The starting design was a 123-residue nanobody (VHH) directed against a DUF3717 domain-containing protein from an unclassified Caballeronia, possibly a single domain of it. All structures and binding outcomes described here were computed, not measured.

Target sequence: MSVFTILDVERAINYWRELKPAGQDAALCREARVLADAYGQMIFSHADAIDTSSLSSEQIQALTSALDQRGPSG

Starting design: QVQLQESGGGLVQAGSSLRLACAATGSISDIAAIGWYRQAPGKQRGMVAIITVGGATFYADSVKGRFTISRDNAKNTVYLQMNSLKPEDTATYYCHARPFVTPDRTEDELDYWGQGTQVTVSS

Backbone model:
Amino acid sequence: MSVFTILDVERAINYWRELKPAGQDAALCREARVLADAYGQMIFSHADAIDTSSLSSEQIQALTSALDQRGPSG
Amino acid sequence: QVQLQESGGGLVQAGSSLRLACAATGSISDIAAIGWYRQAPGKQRGMVAIITVGGATFYADSVKGRFTISRDNAKNTVYLQMNSLKPEDTATYYCHARPFVTPDRTEDELDYWGQGTQVTVSS
């Protein structure tokens, strides 16, 4: 069972924001948007962490891709 | 920096509707979540509704089905439509914005609050 902290989620969102910057309409890339949904749930429930059982496969993929320590360039 | 201005509060009869607005100025593109909290006298401040930059909405159970949060990106404004108001909805309602963490942002700049608007629902 894997657990991500709210800081992990923030870091992953910032990773995708920097990698795929928002366009003129300030629309986030898809990865950042699906992670923002998990982030909002954590803020709403006052949660410091969320486990992968609460996340969609797309959210997990976006988190792990941004946070993968084996590939430091991400 | 983000500045938040609430409007739309007031005194209404039970069963009435109100629409709160929270106009944001400054760097709206840095806001990951924005929404509403409320605090009644003698109670802790509680979350009512939030909307994320991705468009997802979350509601407290006590308001679900009666309140609707929405976002107008062109006006940098978030609305709370409050229907079927009850006396227990009486509180000061605060707009809240949480920006993304960045390397140059201090921890005390992670939560931005409006000054609050009073909603009073009489029976």
């Amino acid at each position: 069972m894997s657990v991500f902290t709210i800081l992990d989620v923030e870091r992953a969102i910032n990773y995708w924001r920097e990698l795929k910057p928002a366009g003129q309409d300030a629309a986030l890339c898809r990865e950042a948007r699906v992670l923002a949904d998990a982030y909002g749930q954590m803020i709403f429930s006052h949660a410091d962490a969320i486990d992968t059982s609460s996340l969609s496969s797309e959210q997990i993929q976006a988190l792990t891709s941004a946070l993968d320590q084996r590939g430091p360039s991400g | 920096q983000v500045q938040l201005q609430e409007s739309g509060g007031g005194l209404v009869q039970a069963g009435s509707s109100l629409r709160l607005a929270c106009a944001a100025t400054g760097s709206i593109s840095d806001i990951a979540a924005i929404g509403w909290y409320r605090q009644a006298p003698g109670k802790q401040r509680g979350m009512v509704a939030i909307i994320t930059v991705g468009g997802a909405t979350f509601y407290a159970d006590s308001v679900k089905g009666r309140f609707t949060i929405s976002r107008d990106n062109a006006k940098n404004t978030v609305y709370l439509q409050m229907n079927s108001l009850k006396p227990e909805d009486t509180a000061t309602y605060y707009c809240h914005a949480r920006p993304f963490v960045t390397p140059d942002r201090t921890e005390d700049e992670l939560d931005y609050w409006g000054q609050g608007t009073q909603v009073t629902v009489s029976s």

Residues are numbered sequentially along each chain, not by an antibody scheme. The binder sat on a largely helical surface. In CDR1, D30 formed a salt bridge with target R17, and A32 rested against target Y39. Framework M47 and CDR2 residues I50 and F58 gathered around target F44, with I50 also reaching I43 and F58 covering G40 and Q41. Binder V53 met the target's loop residue L28. In CDR3, R98 paired with target E10, hydrogen-bonded to Y39 and lay against I43, while F100 covered I13, N14 and R17, and V101 contacted E10. Each step edited the incumbent, the best design so far.

## Step 1: I50Q/F100I

In terms of predicted binding, I50Q/F100I was a step backward from the incumbent. The variant could not be placed reliably on the target. Glutamine put a polar group where I50 had met hydrophobic target I43 and F44, and isoleucine removed the ring covering I13, N14 and R17. Either could have been responsible.

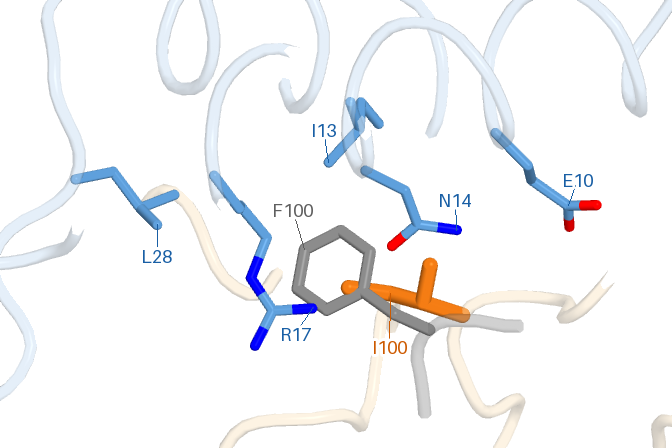
F100I near target E10, I13, N14, R17 and L28, with the old side chain gray, the new one orange and target residues blue. These views use one predicted model apiece and draw its polar contacts as dashes; a bond that most other predictions lack is treated as absent in the text.

## Step 2: F58Y/F100L

Following F58Y/F100L, the complex showed impaired binding in the model. Its arrangement was uncertain. Tyrosine added a hydroxyl to the ring lying on target G40, Q41 and F44, while leucine offered a smaller surface to I13, N14 and R17. Their effects could not be separated.

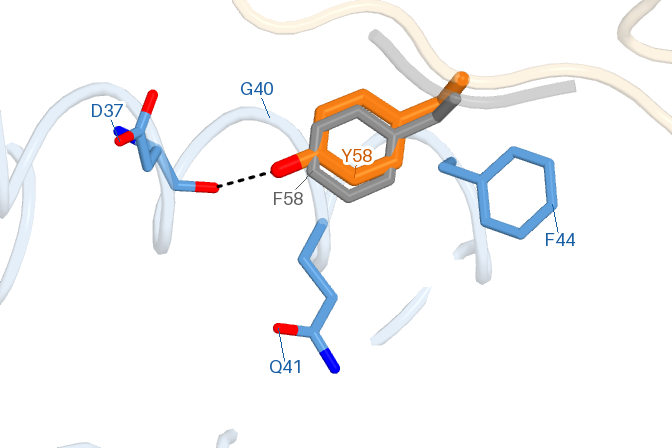
F58Y beside target D37, G40, Q41 and F44.

## Step 3: G54R

When G54R was introduced into the incumbent, predicted binding declined. G54 in CDR2 had only grazed target R33 and A36, and no dependable binding mode emerged with arginine. A long, positive side chain may have been hard to accommodate so near target R33.

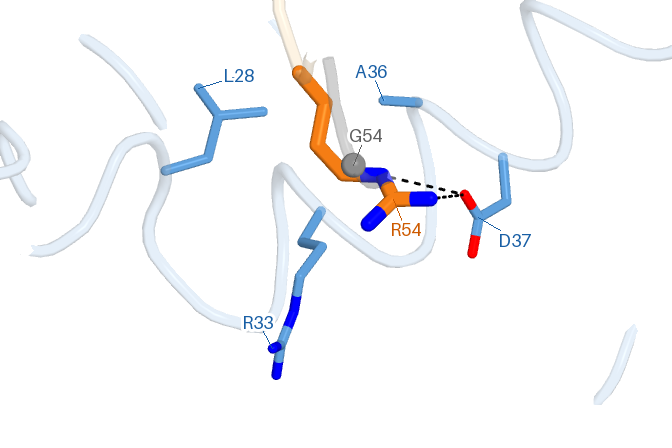
G54R with target L28, R33, A36 and D37.

## Step 4: G54K/F58Y

For computed binding, G54K/F58Y was a large step backward. Lysine again brought length and positive charge toward target R33, while tyrosine altered the ring against F44. With the variant's position unresolved, neither edit could be singled out.

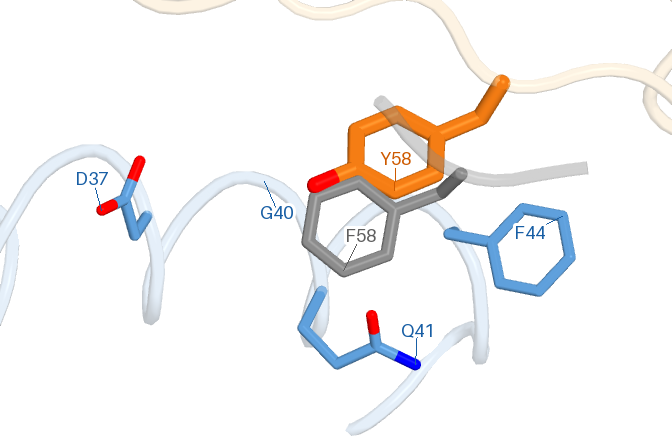
F58Y among target D37, G40, Q41 and F44.

## Step 5: S29K

Following S29K, predicted binding was essentially unchanged. S29 in CDR1 had brushed target R17, and lysine made similarly faint contact with R17 and A26. The position appeared peripheral enough to tolerate a long side chain. The incumbent was kept.

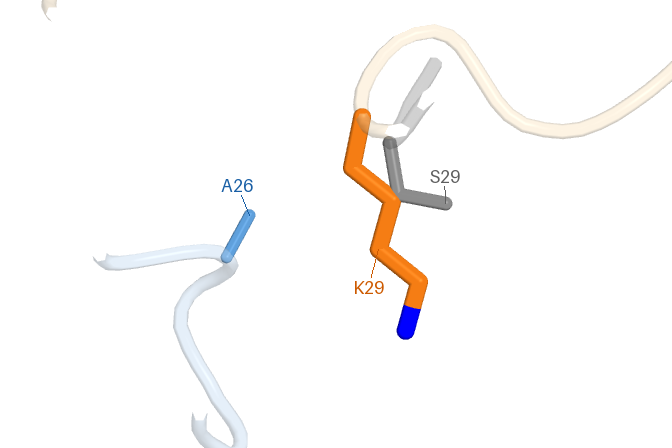
S29K near target A26.

## Step 6: G54Q/V101Y

With G54Q/V101Y introduced, modelled binding declined. The complex had no well-defined geometry. Glutamine added a fairly long, neutral side chain near target R33 and A36, and tyrosine replaced the compact valine against E10. Crowding at either site was plausible.

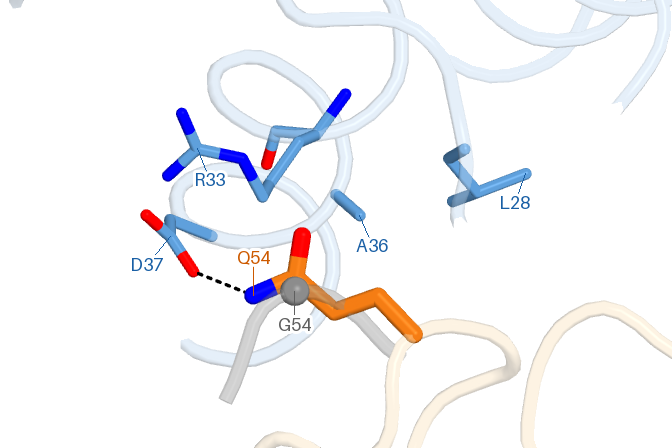
G54Q alongside target L28, R33, A36 and D37.

## Step 7: I34M

In terms of predicted binding, I34M was neither a gain nor a loss. Neither side chain at this CDR1 position engaged the target consistently. Binder I50 lost its contact with target F44 at no evident cost, and the edit was not retained.

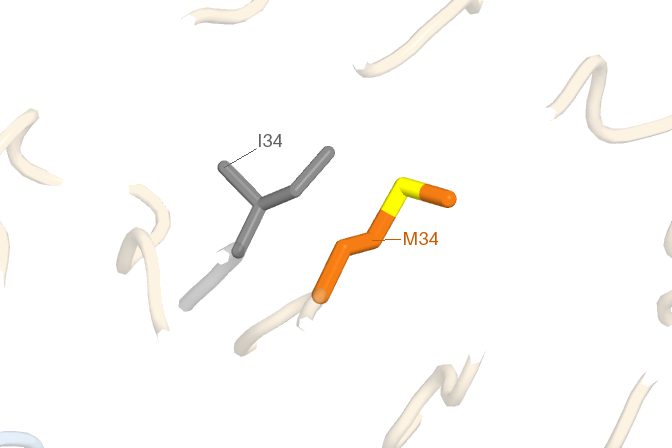
I34M, with no target residue close enough to be drawn.

## Step 8: A32E

Following A32E, the complex was predicted to bind less well. Binder A32 had rested on target Y39, whereas the glutamate variant found no reliable placement. A carboxylate was probably costly to bury against this aromatic surface.

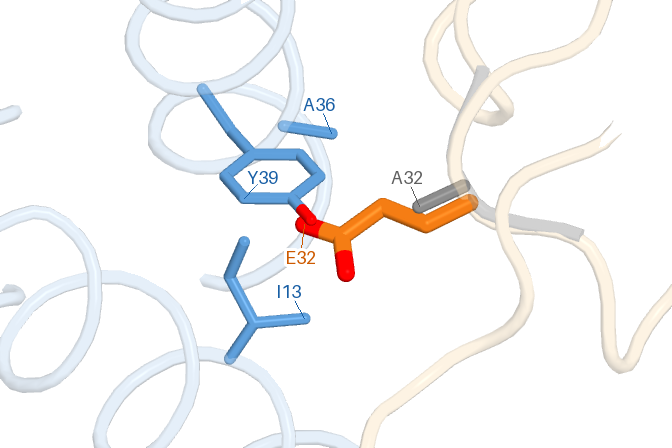
A32E with target I13, A36 and Y39.

## Step 9: T52Y/F58Q

When T52Y/F58Q was introduced, computed binding fell. The variant's orientation was uncertain. Tyrosine added bulk where binder T52 had skimmed target A36 and G40, and glutamine removed the ring from G40, Q41 and F44. Crowding, lost aromatic packing or both may have contributed.

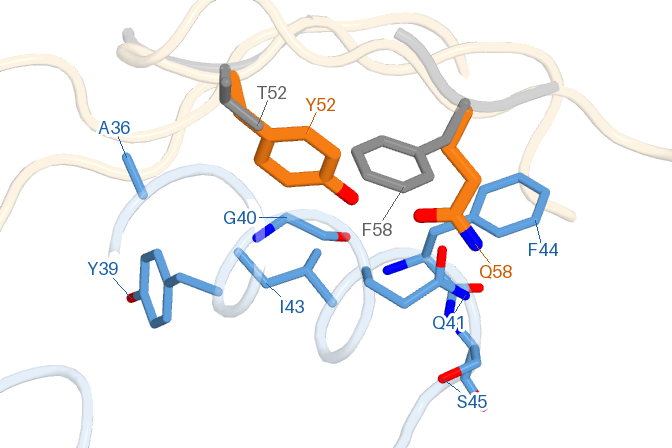
T52Y/F58Q laid onto the earlier design's pose, with target A36, Y39, G40, Q41, I43, F44 and S45.

## Step 10: A32V/E107P

For predicted binding, A32V/E107P was an improvement over the incumbent. V32 kept alanine's contact with target Y39 and extended to A36, suggesting that a modestly larger nonpolar group suited the site that had disfavored glutamate. Position 107 in CDR3 made no consistent target contact before or after, although proline might have stiffened the loop. Elsewhere, binder F100 gained target L28, and I50 lost F44. The edits were not tested separately, and both passed into the new incumbent.

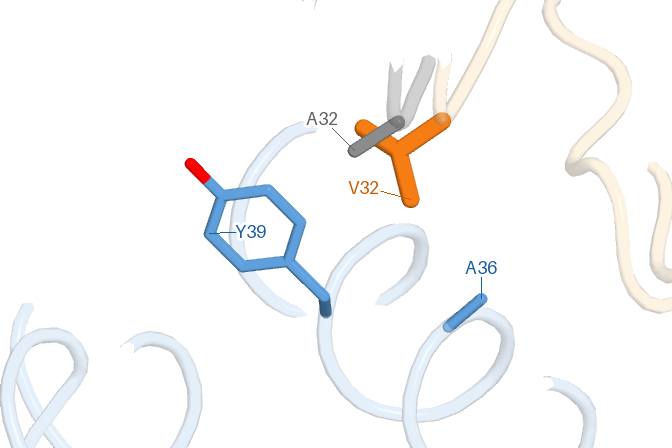
A32V beside target A36 and Y39.

## Step 11: S29T/D30R

Following S29T/D30R, the complex showed impaired binding in the model. Binder D30's salt bridge to target R17 disappeared, as did the faint contact from S29, and neither replacement engaged the target consistently. Since position 29 had tolerated lysine, the charge reversal opposite R17 was the likelier cause.

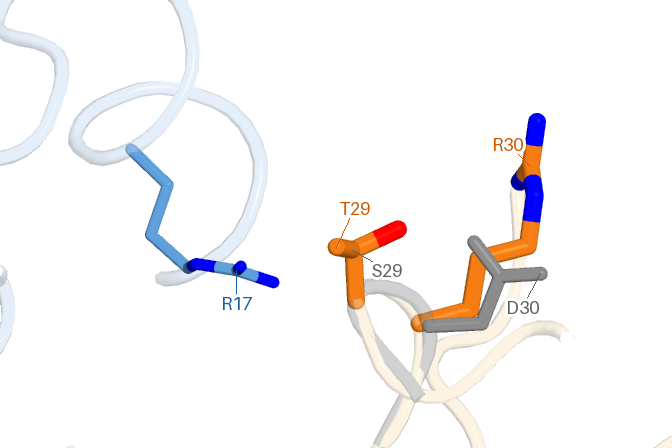
S29T/D30R near target R17, with the old binder laid onto the new pose.

## Step 12: G54W/A56T

When G54W/A56T was introduced, predicted binding declined sharply. G54 had lightly touched target R33, A36 and D37, while binder A56 had lain against D37 and formed a backbone hydrogen bond with it. The variant could not be positioned with confidence. Tryptophan and a branched threonine may have overfilled this close approach to the helix.

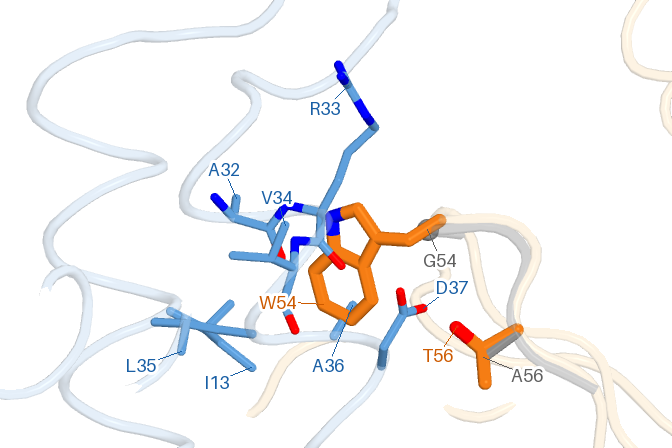
G54W/A56T laid onto the earlier design's pose, with target I13, A32, R33, V34, L35, A36 and D37.

## Step 13: F58Y/V101L

In terms of modelled binding, F58Y/V101L was a step backward. Y58 retained target G40, Q41 and F44 and added a hydrogen bond to the D37 backbone. L101 kept target E10 and reached L7, but lacked valine's backbone hydrogen bond to N14. Binder M47 also lost target I43, and I50 lost G40. The new contacts apparently did not offset these losses.

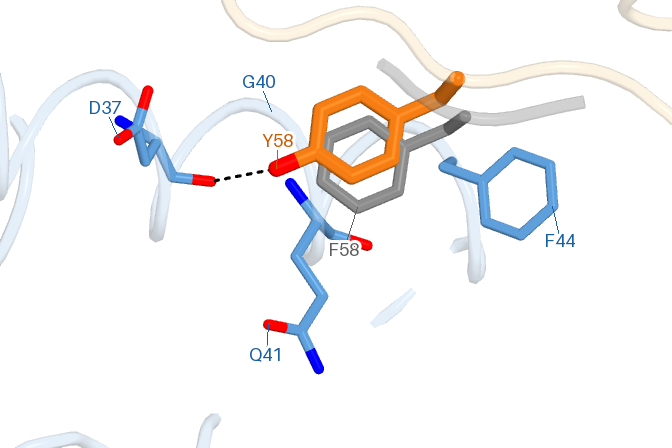
F58Y with target D37, G40, Q41 and F44.

## Step 14: G54N

Following G54N, the complex showed improved predicted binding. Where glycine had only skimmed the helix, asparagine lay against target R33 and D37 and hydrogen-bonded to both. Binder I50 regained target F44, and T52 settled against D37. A short amide that both donates and accepts hydrogen bonds probably suited these oppositely charged residues, whereas arginine, lysine, glutamine and tryptophan may have been too large. N54 joined the incumbent.

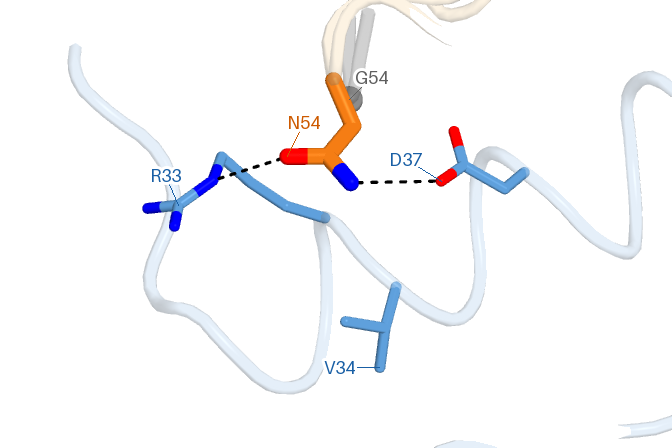
G54N beside target R33, V34 and D37.

## Step 15: F58Y

When F58Y alone was introduced, computed binding dropped steeply. Phenylalanine had covered target G40, Q41 and F44, but the tyrosine variant had no trustworthy placement. This step isolated the hydroxyl as unfavorable, consistent with the earlier Y58 variants. Accommodating it, even with the hydrogen bond seen in step 13, may have disturbed neighboring packing.

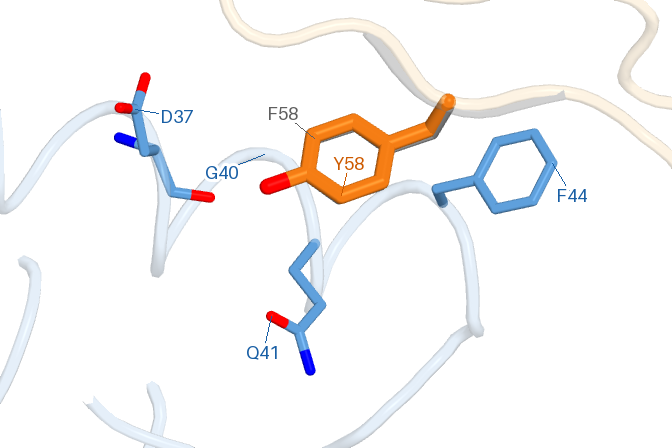
F58Y laid onto the earlier design's pose, with target D37, G40, Q41 and F44.

## Step 16: F100M

For predicted binding, F100M was a large step backward. Methionine contacted target I13, R17 and L28 just as phenylalanine had, and binder R98 even gained a salt bridge to E10 and packing against Y39. The contacts therefore did not explain the loss. A flat, rigid ring may have filled the site better, which would also fit the isoleucine and leucine variants.

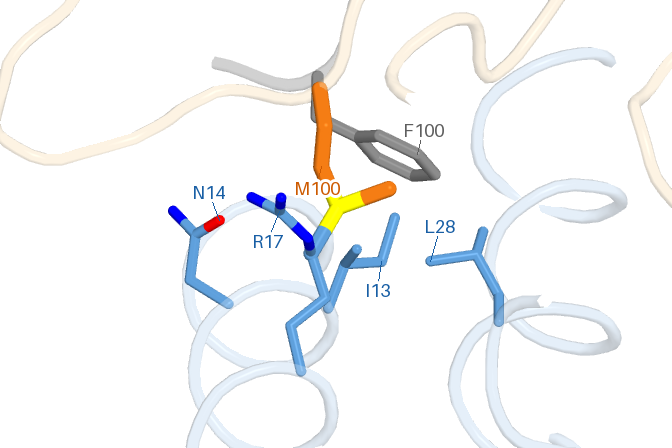
F100M among target I13, N14, R17 and L28.

## Step 17: A33F/P99K

Following A33F/P99K, the complex was predicted to bind better. Binder A33 in CDR1 had made no consistent target contact, whereas F33 lay against target G40 and I43, and binder R98 gave up I43. Glycine's lack of a side chain probably left room for the ring on the helix. Position 99 in CDR3 had no stable target contact as proline or lysine, but an effect on loop shape could not be excluded. Both edits were carried forward.

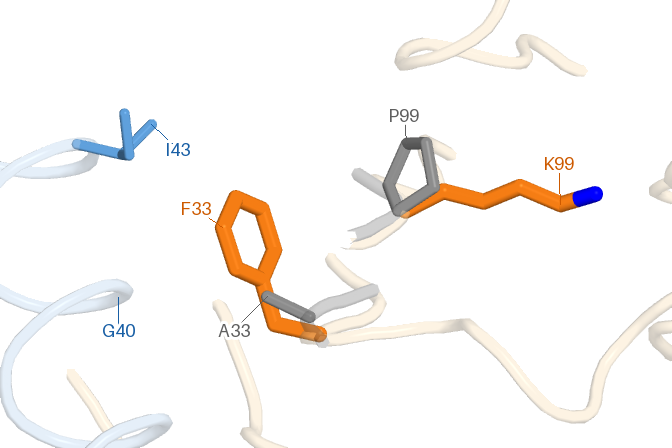
A33F/P99K with target G40 and I43.

## The resulting design

The best design overall carried A32V/A33F/G54N/P99K/E107P. Its predicted binding was far better than the starting design's, and its interface was modelled with moderate confidence.

Final design: QVQLQESGGGLVQAGSSLRLACAATGSISDIVFIGWYRQAPGKQRGMVAIITVNGATFYADSVKGRFTISRDNAKNTVYLQMNSLKPEDTATYYCHARKFVTPDRTPDELDYWGQGTQVTVSS

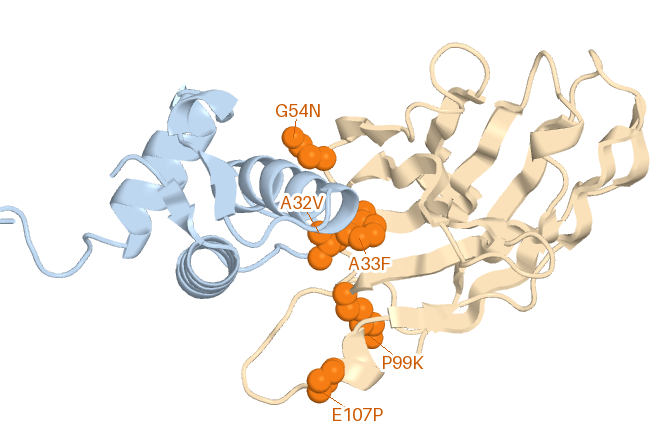
The final complex, with the target pale blue, the binder pale orange and side chains that differ from the start as orange spheres.

## What the target favored

The predictions favored nonpolar coverage of the helical surface from target A36 to F44. Binder V32 met A36 and Y39, F33 covered G40 and I43, and M47, I50 and F58 surrounded F44. Another ring, binder F100, spanned target I13, R17, L28 and A36, with V53 also on L28. Phenylalanine was preferred at both 58 and 100, while the support for V32 and F33 came only from paired edits.

Polar contacts bordered this core. The favored arrangement placed an acid at binder position 30 opposite target R17 and a short amide at 54 against R33 and D37. Binder T52 hydrogen-bonded to D37, with the small A56 alongside. R98 hydrogen-bonded to target Y39, and the compact V101 lay on E10 with a backbone hydrogen bond to N14.

The predictions most clearly disfavored glutamate at binder position 32, arginine at 54, tyrosine at 58 and methionine at 100. Paired edits also argued against a positive charge at 30, other large side chains at 54 and added bulk at 52, 56 or 101.